Biochemist: The target is a bacterial PD(D/E)XK endonuclease domain-containing protein: MYHHTKNKGDVGVGFVIADLMSKGIHVCLPISEHLPFDLIAVYPEGRLSRLSVKYRSVTKGRIEVGFKSTYSTSKGISVVPIDKYMVDAIAIYCPDTKEVYYVDHHKFNTSVILRIDPPMNNQTKGVNFARNFRDPFDL

The starting nanobody, numbered sequentially, is: QVQLQESGGGLVQAGGSLRLSCAASGSTSGINFMGWYRQAPGKQRELVAVIVDGEINYADSVKGRFTISRDNAKNTVYLQMDSLRPEDTAVYYCNALNLSGLRGLYWGQGTQVTVSS

The predicted pose of the binder on its target:
């Protein structure tokens, strides 16, 4: 059965793979469906990064990224925090910007907000601008 | 399992057009990603265009000039290349990704596009 939620997850993974490969980073895909990450990035120097992929739209000039995993069980939907030591980073595909963003979630608590638009009051202190998260080599 | 065959490359003058085709054969059910990459001599492979479950993205260098499309009935992806420039000269590779069933990433052998001034 075709589901919209699975499509968005697969679309996100597809675009993250395309972005990584366009930047000279190779990809390994797990055969197992129960790992806490969706792919492994293989950097040119040999470093591996286990990535969890998110599909997130812009809402009110920002991308809101919660560090949570959702999965189905026989008893319904389960939501758990992303495993901080089994997952090296989070990659976010945004369909509105058509860009991939890369976040080291260990540098934040439970979420991050990536700002697309400038704040209305010109405040930039403490603001995470999305354009600064586009380089997977910064991970 | 999946084999990709590119065609449509060749020599064309700047400002001209070419249409690349990539036919997928074998176990093609479950392919949700098809796209085009290119590689010029001495350079890294770069994304040109990709379709993932109906969503399309283009490299900035080709936006407005190249159009990707997919015919699911023929298991074929196309790249219409208009307003060609010498810097578009490269080997163009088709690829496909299955994220369902038997997961895999597949590449074609490539087709040469040469744009002369």
């Amino acid at each position: 059965m075709y589901h919209h939620t699975k499509n968005k997850g697969d679309v996100g993974v597809g675009f993250v793979i395309a972005d990584l490969m366009s930047k000279g980073i190779h990809v390994c895909l797990p055969i197992s469906e129960h790992l806490p990450f969706d792919l492994i990035a293989v950097y040119p120097e040999g470093r591996l990064s286990r990535l969890s992929v998110k599909y997130r739209s812009v809402t009110k000039g920002r991308i809101e990224v919660g560090f949570k995993s959702t999965y189905s069980t026989s008893k319904g939907i389960s939501v758990v925090p992303i495993d901080k030591y089994m997952v090296d980073a989070i990659a976010i595909y945004c369909p509105d910007t058509k860009e991939v963003y890369y976040v080291d979630h260990h540098k934040f608590n439970t979420s991050v907000i990536l700002r697309i638009d400038p704040p209305m009051n010109n405040q930039t202190k403490g603001v995470n601008f999305a354009r600064n998260f586009r380089d997977p080599f910064d991970l | 399992q999946v084999q990709l065959q590119e065609s449509g490359g060749g020599l064309v003058q700047a400002g001209g057009s070419l249409r690349l085709s990539c036919a997928a054969s074998g176990s093609t059910s479950g392919i949700n990603f098809m796209g085009w990459y290119r590689q010029a001599p001495g350079k890294q492979r770069e994304l040109v265009a990709v379709i993932v479950d109906g969503e399309i993205n283009y490299a900035d260098s080709v936006k407005g000039r190249f159009t990707i499309s997919r015919d699911n009935a023929k298991n074929t992806v196309y790249l219409q290349m208009d307003s060609l420039r010498p810097e578009d000269t490269a080997v163009y590779y088709c690829n496909a990704l299955n994220l369902s069933g038997l997961r895999g990433l597949y590449w074609g052998q490539g087709t040469q596009v040469t744009v002369s001034s």

Structural biologist: All structures and binding outcomes here are computed, not measured.

Biochemist: Would you expect the binder's Val52 to Gln with Arg103 to His to loosen its hold?

Structural biologist: Yes, the predicted hold loosens. Val52, in CDR2, lies against the target's Val11, Gly14 and Phe15, a greasy patch that may suit glutamine poorly. Arg103, in CDR3, hydrogen-bonds to the target's Pro30 backbone. The candidate cannot be placed reliably, so its contacts are unknown.

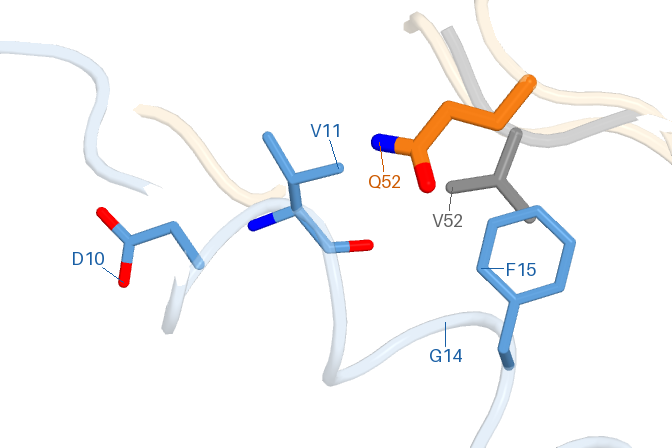
Val52 to Gln near the target's Val11, Gly14 and Phe15, with the old side chain gray, the new orange and target residues blue. Only one of the repeated predictions is pictured each time, with dashes for its possible hydrogen bonds; the discussion ignores those that don't recur across predictions.

Biochemist: Does Asp53 to Asn with Ser100 to Thr make a better binder?

Structural biologist: No, they're predicted to be on par. Asparagine removes a negative charge near the target's Asp10, trading contact with Val11 for Tyr2 and a hydrogen bond to Asn7. Residue 100 stays peripheral. The starting design remains the template, our best so far.

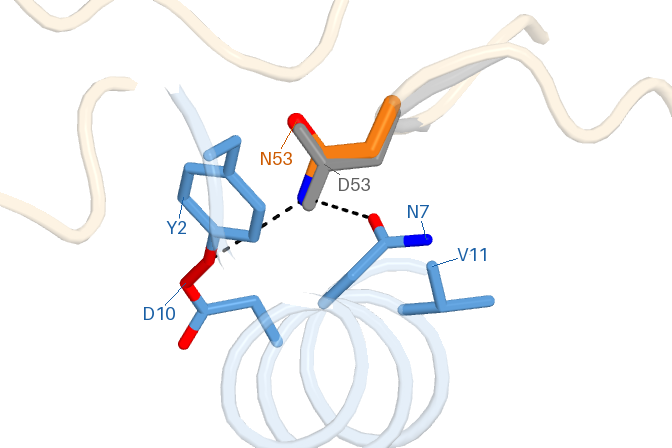
Asp53 to Asn near the target's Tyr2, Asn7 and Asp10.

Biochemist: Were it to carry Asp53 to Gln, Glu55 to Ile and Arg103 to Lys, how would it fare?

Structural biologist: Likely better, and all three enter the template. Gln53 sheds the charge while still touching the target's Val11. Ile55 gives up a hydrogen bond to the target's Tyr55 but offers Val11 and Phe15 a hydrophobic partner, plausibly a better match. Lys103 keeps the Pro30 bond, and the binder's Asn32 and Tyr37 gain bonds to the backbones of Asp10 and Ala18. No substitution can be credited alone.

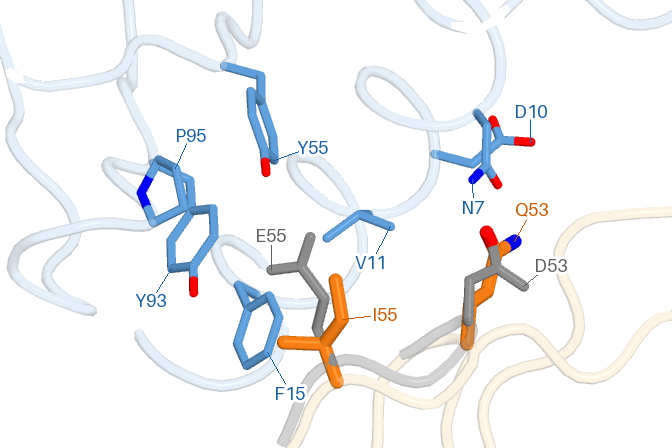
Glu55 to Ile and Asp53 to Gln near the target's Asp10, Val11 and Phe15.

Biochemist: True or false: Ile55 to Tyr with Asn98 to Phe would outperform the template.

Structural biologist: False, it is predicted to underperform. The tyrosine meets the target's Val11 and Phe15 as isoleucine does, while Phe98, in CDR3, only grazes Leu29. The contacts don't explain the decline.

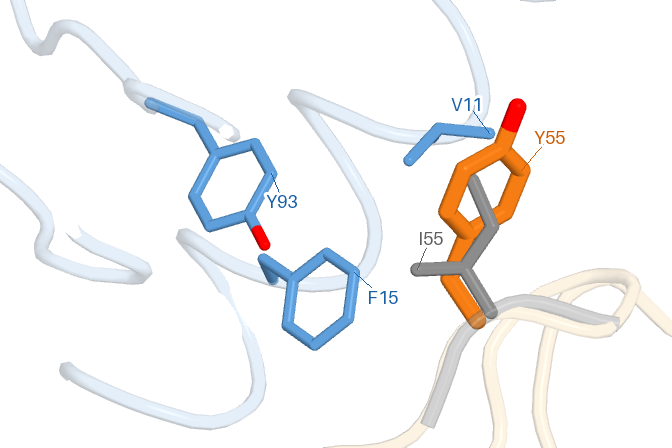
Ile55 to Tyr near the target's Val11 and Phe15.

Biochemist: Would Ile56 to Val, Asn57 to Asp and Asn98 to Thr loosen the hold?

Structural biologist: Yes, it loosens in the prediction. Asn57 rests against the target's Phe15 and Lys98 and bonds to that lysine's backbone. Aspartate, lacking an amide donor, hardly reaches either, and the binder's Phe33 leaves Ala18. Those losses may outweigh Val56's backbone bond to Lys98 and Thr98's faint contact with Leu29.

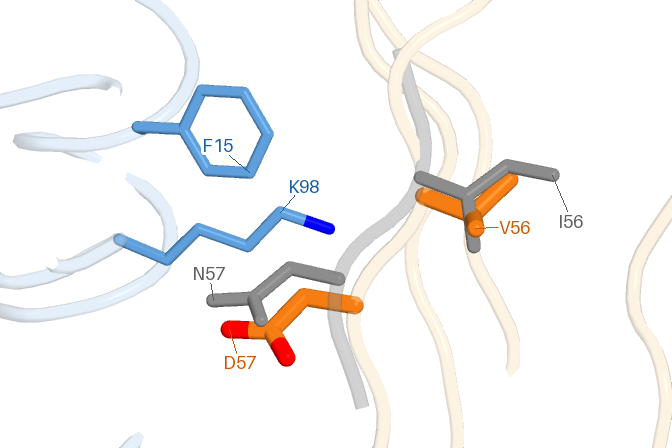
Asn57 to Asp and Ile56 to Val near the target's Phe15 and Lys98.

Biochemist: Is the version with Asn32 to Asp and Ile56 to Val a better binder?

Structural biologist: No, it's predicted to be poorer. In CDR1, Asp32 replaces a hydrogen bond to the target's Asp10 backbone with a like charge near that residue, a plausible repulsion. Residue 56 only brushes Lys98 either way.

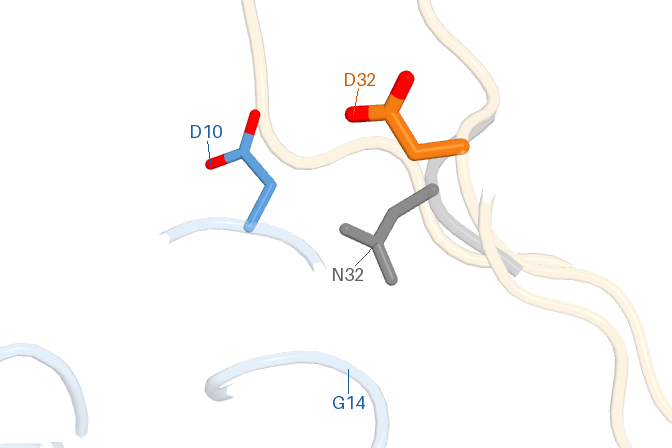
Asn32 to Asp near the target's Asp10 and Gly14.

Biochemist: How would it fare with Asn57 to Glu and Asn98 to Trp?

Structural biologist: Likely on par with the template. Longer than aspartate, Glu57 keeps contact with the target's Phe15 and Lys98, exchanging the backbone bond for a salt bridge to the lysine, perhaps an even trade. Trp98 scarcely reaches Leu29.

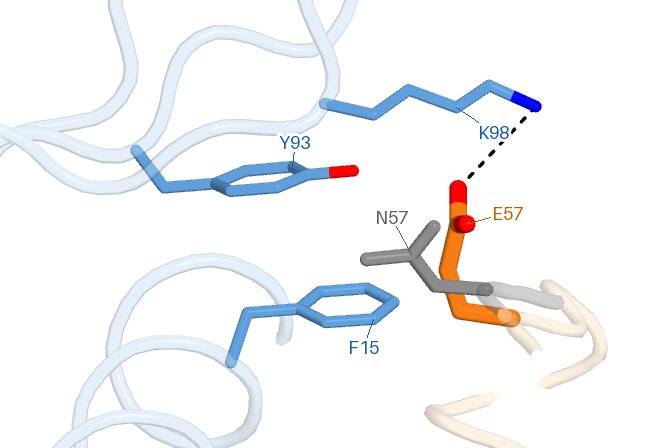
Asn57 to Glu near the target's Phe15 and Lys98.

Biochemist: True or false: Val50 to Ile, Leu102 to Arg and Leu105 to Ile would beat the template.

Structural biologist: False, the prediction is a tie. Residue 50 still meets the target's Phe15, residue 102 stays unengaged, and residue 105 shifts from Met21 to Val27 and Leu29, all hydrophobic partners. The binder's Phe33 swaps Ala18 for Asp10, while Asn32 and Tyr37 lose their hydrogen bonds.

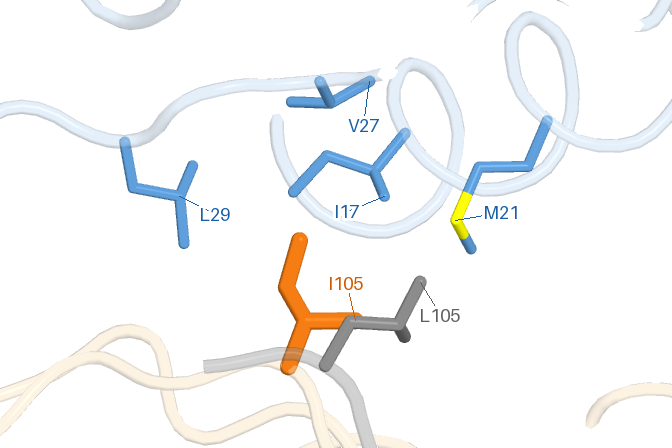
Leu105 to Ile near the target's Met21, Val27 and Leu29.

Biochemist: Would you expect Leu99 to Ile with Lys103 to Glu to weaken its grip?

Structural biologist: Yes, the modelled grip weakens. Residue 99 extends its contact from the target's Val13 to Asp10 and Gly14, and Gln53 bonds to Asp10 as Asn32 lets go. But Glu103 makes no lasting contact. Its carboxylate cannot donate a hydrogen bond to Pro30's backbone, which may be the costlier change.

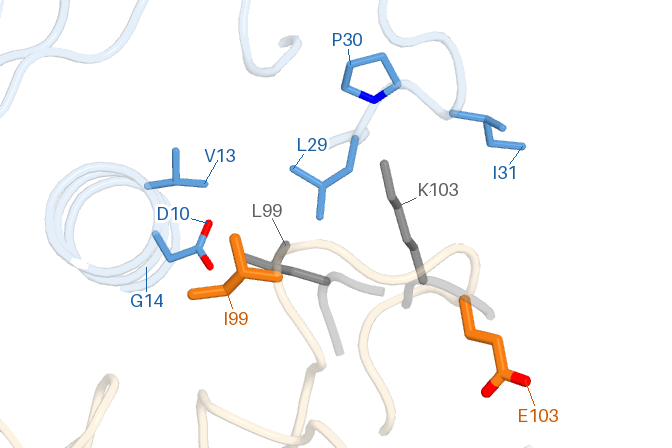
Leu99 to Ile and Lys103 to Glu near the target's Val13 and Pro30.

Biochemist: Does Asn32 to Phe with Leu97 to Glu give a better binder?

Structural biologist: No, a far poorer one is predicted, with no dependable placement. Phenylalanine's side chain cannot replace Asn32's bond to the target's Asp10, and glutamate would put a charge where Leu97 meets hydrophobic Ile17. Either could be responsible.

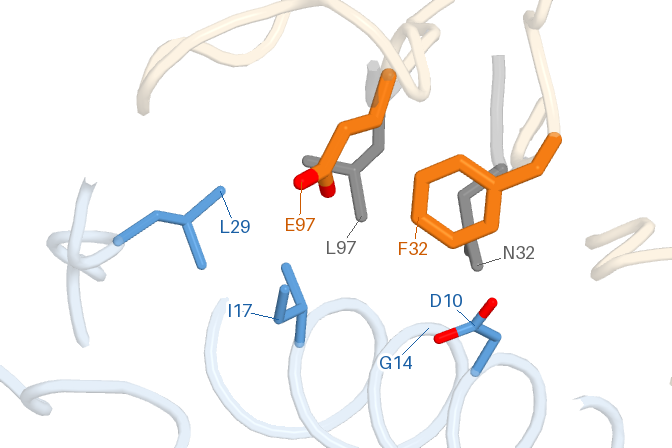
Asn32 to Phe and Leu97 to Glu, laid onto the template's pose, near the target's Asp10 and Ile17.

Biochemist: Were it to carry Phe33 to Ala and Val50 to Ile, how would it compare?

Structural biologist: Likely better, so both join the template. Ala33 gives up the ring's contacts with the target's Gly14, Ile17 and Ala18, while Ile50 stays against Phe15. The binder's Lys103 gains a salt bridge to Glu33 and Leu105 reaches Ile17, though Tyr37 loses its Ala18 bond. Removing bulk may let CDR3 settle differently, but neither substitution is isolated.

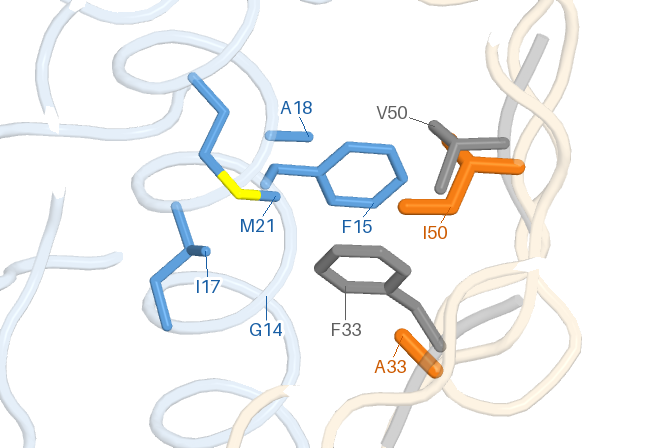
Phe33 to Ala and Val50 to Ile near the target's Phe15, Ile17 and Ala18.

Biochemist: True or false: Val52 to Ile with Lys103 to Ser would outperform the template.

Structural biologist: False, it is expected to underperform. Ile52 keeps valine's three partners, but short Ser103 touches the target's Leu29 instead of bonding to Pro30 and Glu33. The binder's Asn32 also releases Asp10, and Leu105 leaves Ile17. New contacts from Leu47 to Ser22 and Leu102 to Ile31 apparently don't compensate.

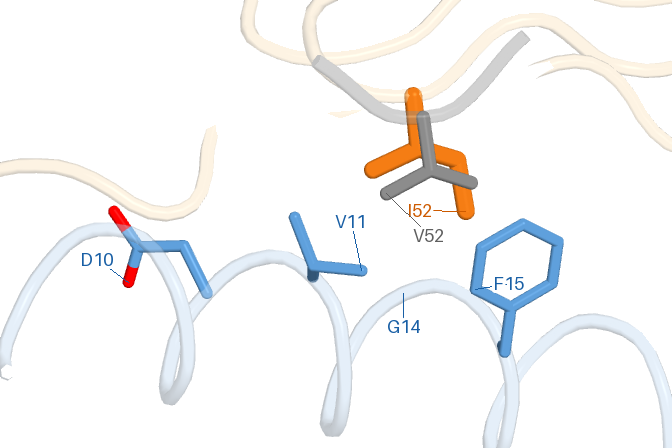
Val52 to Ile near the target's Val11, Gly14 and Phe15.

Biochemist: Would Val52 to Ile with Leu105 to Glu loosen the hold?

Structural biologist: Yes, the predicted hold loosens greatly. Leu105 covers the target's Ile17 and Met21, whereas glutamate keeps only Met21, probably an unfavorable neighbor for a charge. The binder's Asn32 bond and Lys103 salt bridge also go. Ile52 keeps its contacts, but appears in both of these poorer candidates and may contribute.

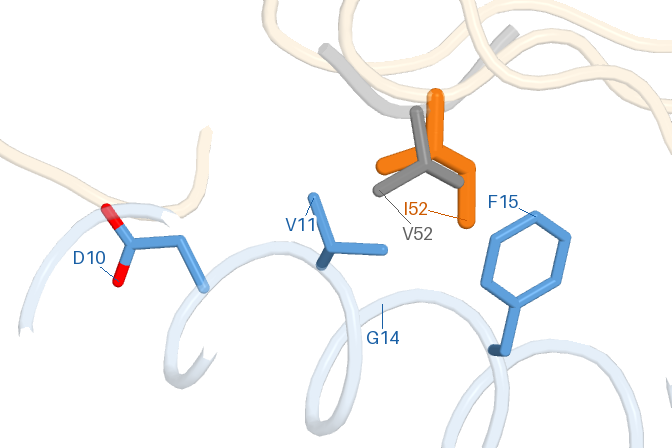
Val52 to Ile beside the target's Asp10, Val11, Gly14 and Phe15.

Biochemist: Is the version with Gln53 to Asn and Gly104 to Arg a better binder?

Structural biologist: No, it's poorer in the prediction. Asn53 again leaves the target's Val11 for Asn7, and Arg104 loses glycine's faint contact with Leu29. The binder's Leu99 leaves Val13, and the Asn32 bond and Lys103 salt bridge disappear. Losing glycine's flexibility might disturb CDR3, though the asparagine could also matter.

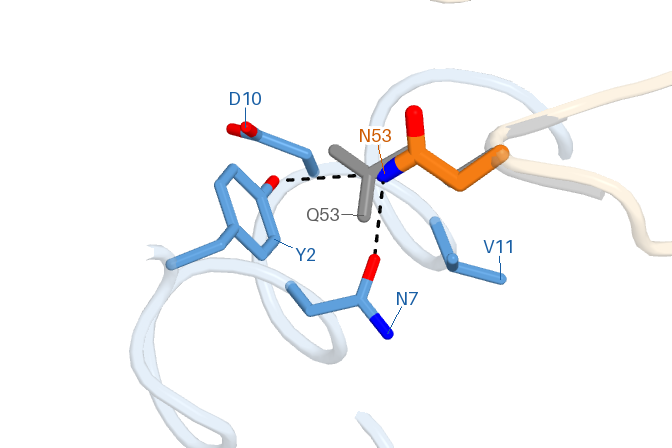
Gln53 to Asn near the target's Asn7 and Val11.

Biochemist: How would it fare with Leu97 to Ile and Leu102 to Arg?

Structural biologist: Likely better, and both are carried forward. Residue 97 stays against the target's Ile17, residue 102 still has no stable partner, and the binder's Lys103 loses its salt bridge. The contacts leave this gain unexplained.

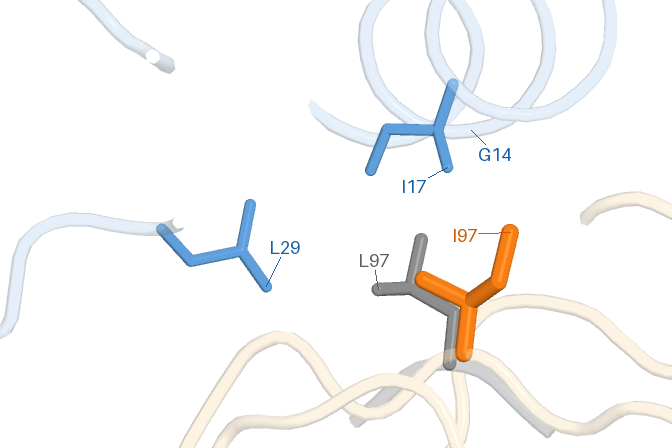
Leu97 to Ile near the target's Ile17.

Biochemist: True or false: Ile50 to Lys with Leu99 to Arg would beat the template.

Structural biologist: False, it is predicted to do far worse and cannot be positioned reliably. Ile50 skims the target's Phe15 and Ala18, and Leu99 lies against Asp10 and Val13. Arginine could in principle pair with Asp10, but two long, charged side chains probably suit this largely nonpolar surface badly.

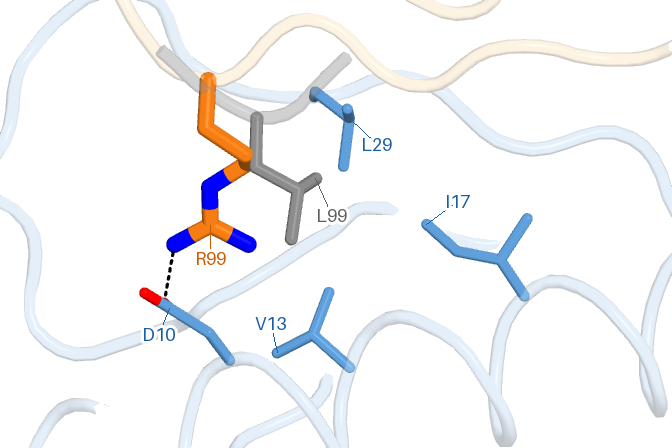
Leu99 to Arg near the target's Asp10 and Val13.

Biochemist: Which design is best overall, and what does this target want?

Structural biologist: The best carries Phe33 to Ala, Val50 to Ile, Asp53 to Gln, Glu55 to Ile, Leu97 to Ile, Leu102 to Arg and Arg103 to Lys. It is predicted to bind far better than the start, with moderate confidence in the modelled interface.

Its sequence is: QVQLQESGGGLVQAGGSLRLSCAASGSTSGINAMGWYRQAPGKQRELVAIIVQGIINYADSVKGRFTISRDNAKNTVYLQMDSLRPEDTAVYYCNAINLSGRKGLYWGQGTQVTVSS

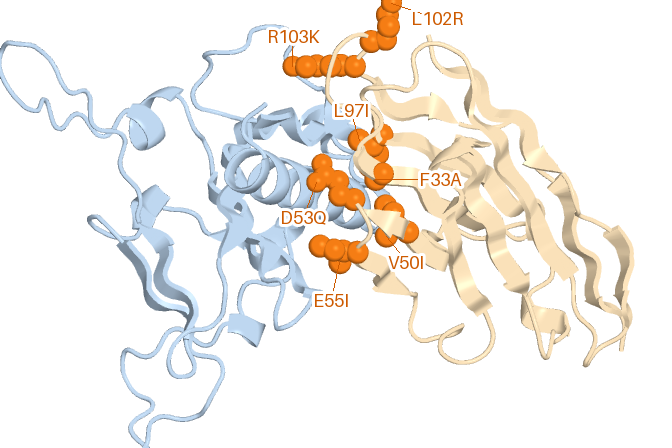
The final complex, with the target pale blue, the binder pale orange and side chains that differ from the start as orange spheres.

Structural biologist: The predictions favor hydrophobic cover along the target's helical face. The binder's Val52 and Ile55 meet Val11 and Phe15, Leu99 meets Val13, Ile97 and Leu105 meet Ile17, and Leu105 joins framework residues Tyr37 and Trp107 around Met21. At the edges they favor neutral amides near the target's Asp10, with Asn32 bonding to its backbone and Gln53 touching Val11, and a long, positive donor at binder position 103 for Pro30's backbone. A small residue suffices at binder position 33.

They argue against an acid at binder position 32, a short or acidic residue at 103, and charges at 50, 97, 99 or 105. Since every substitution comes with others, these preferences remain inferences.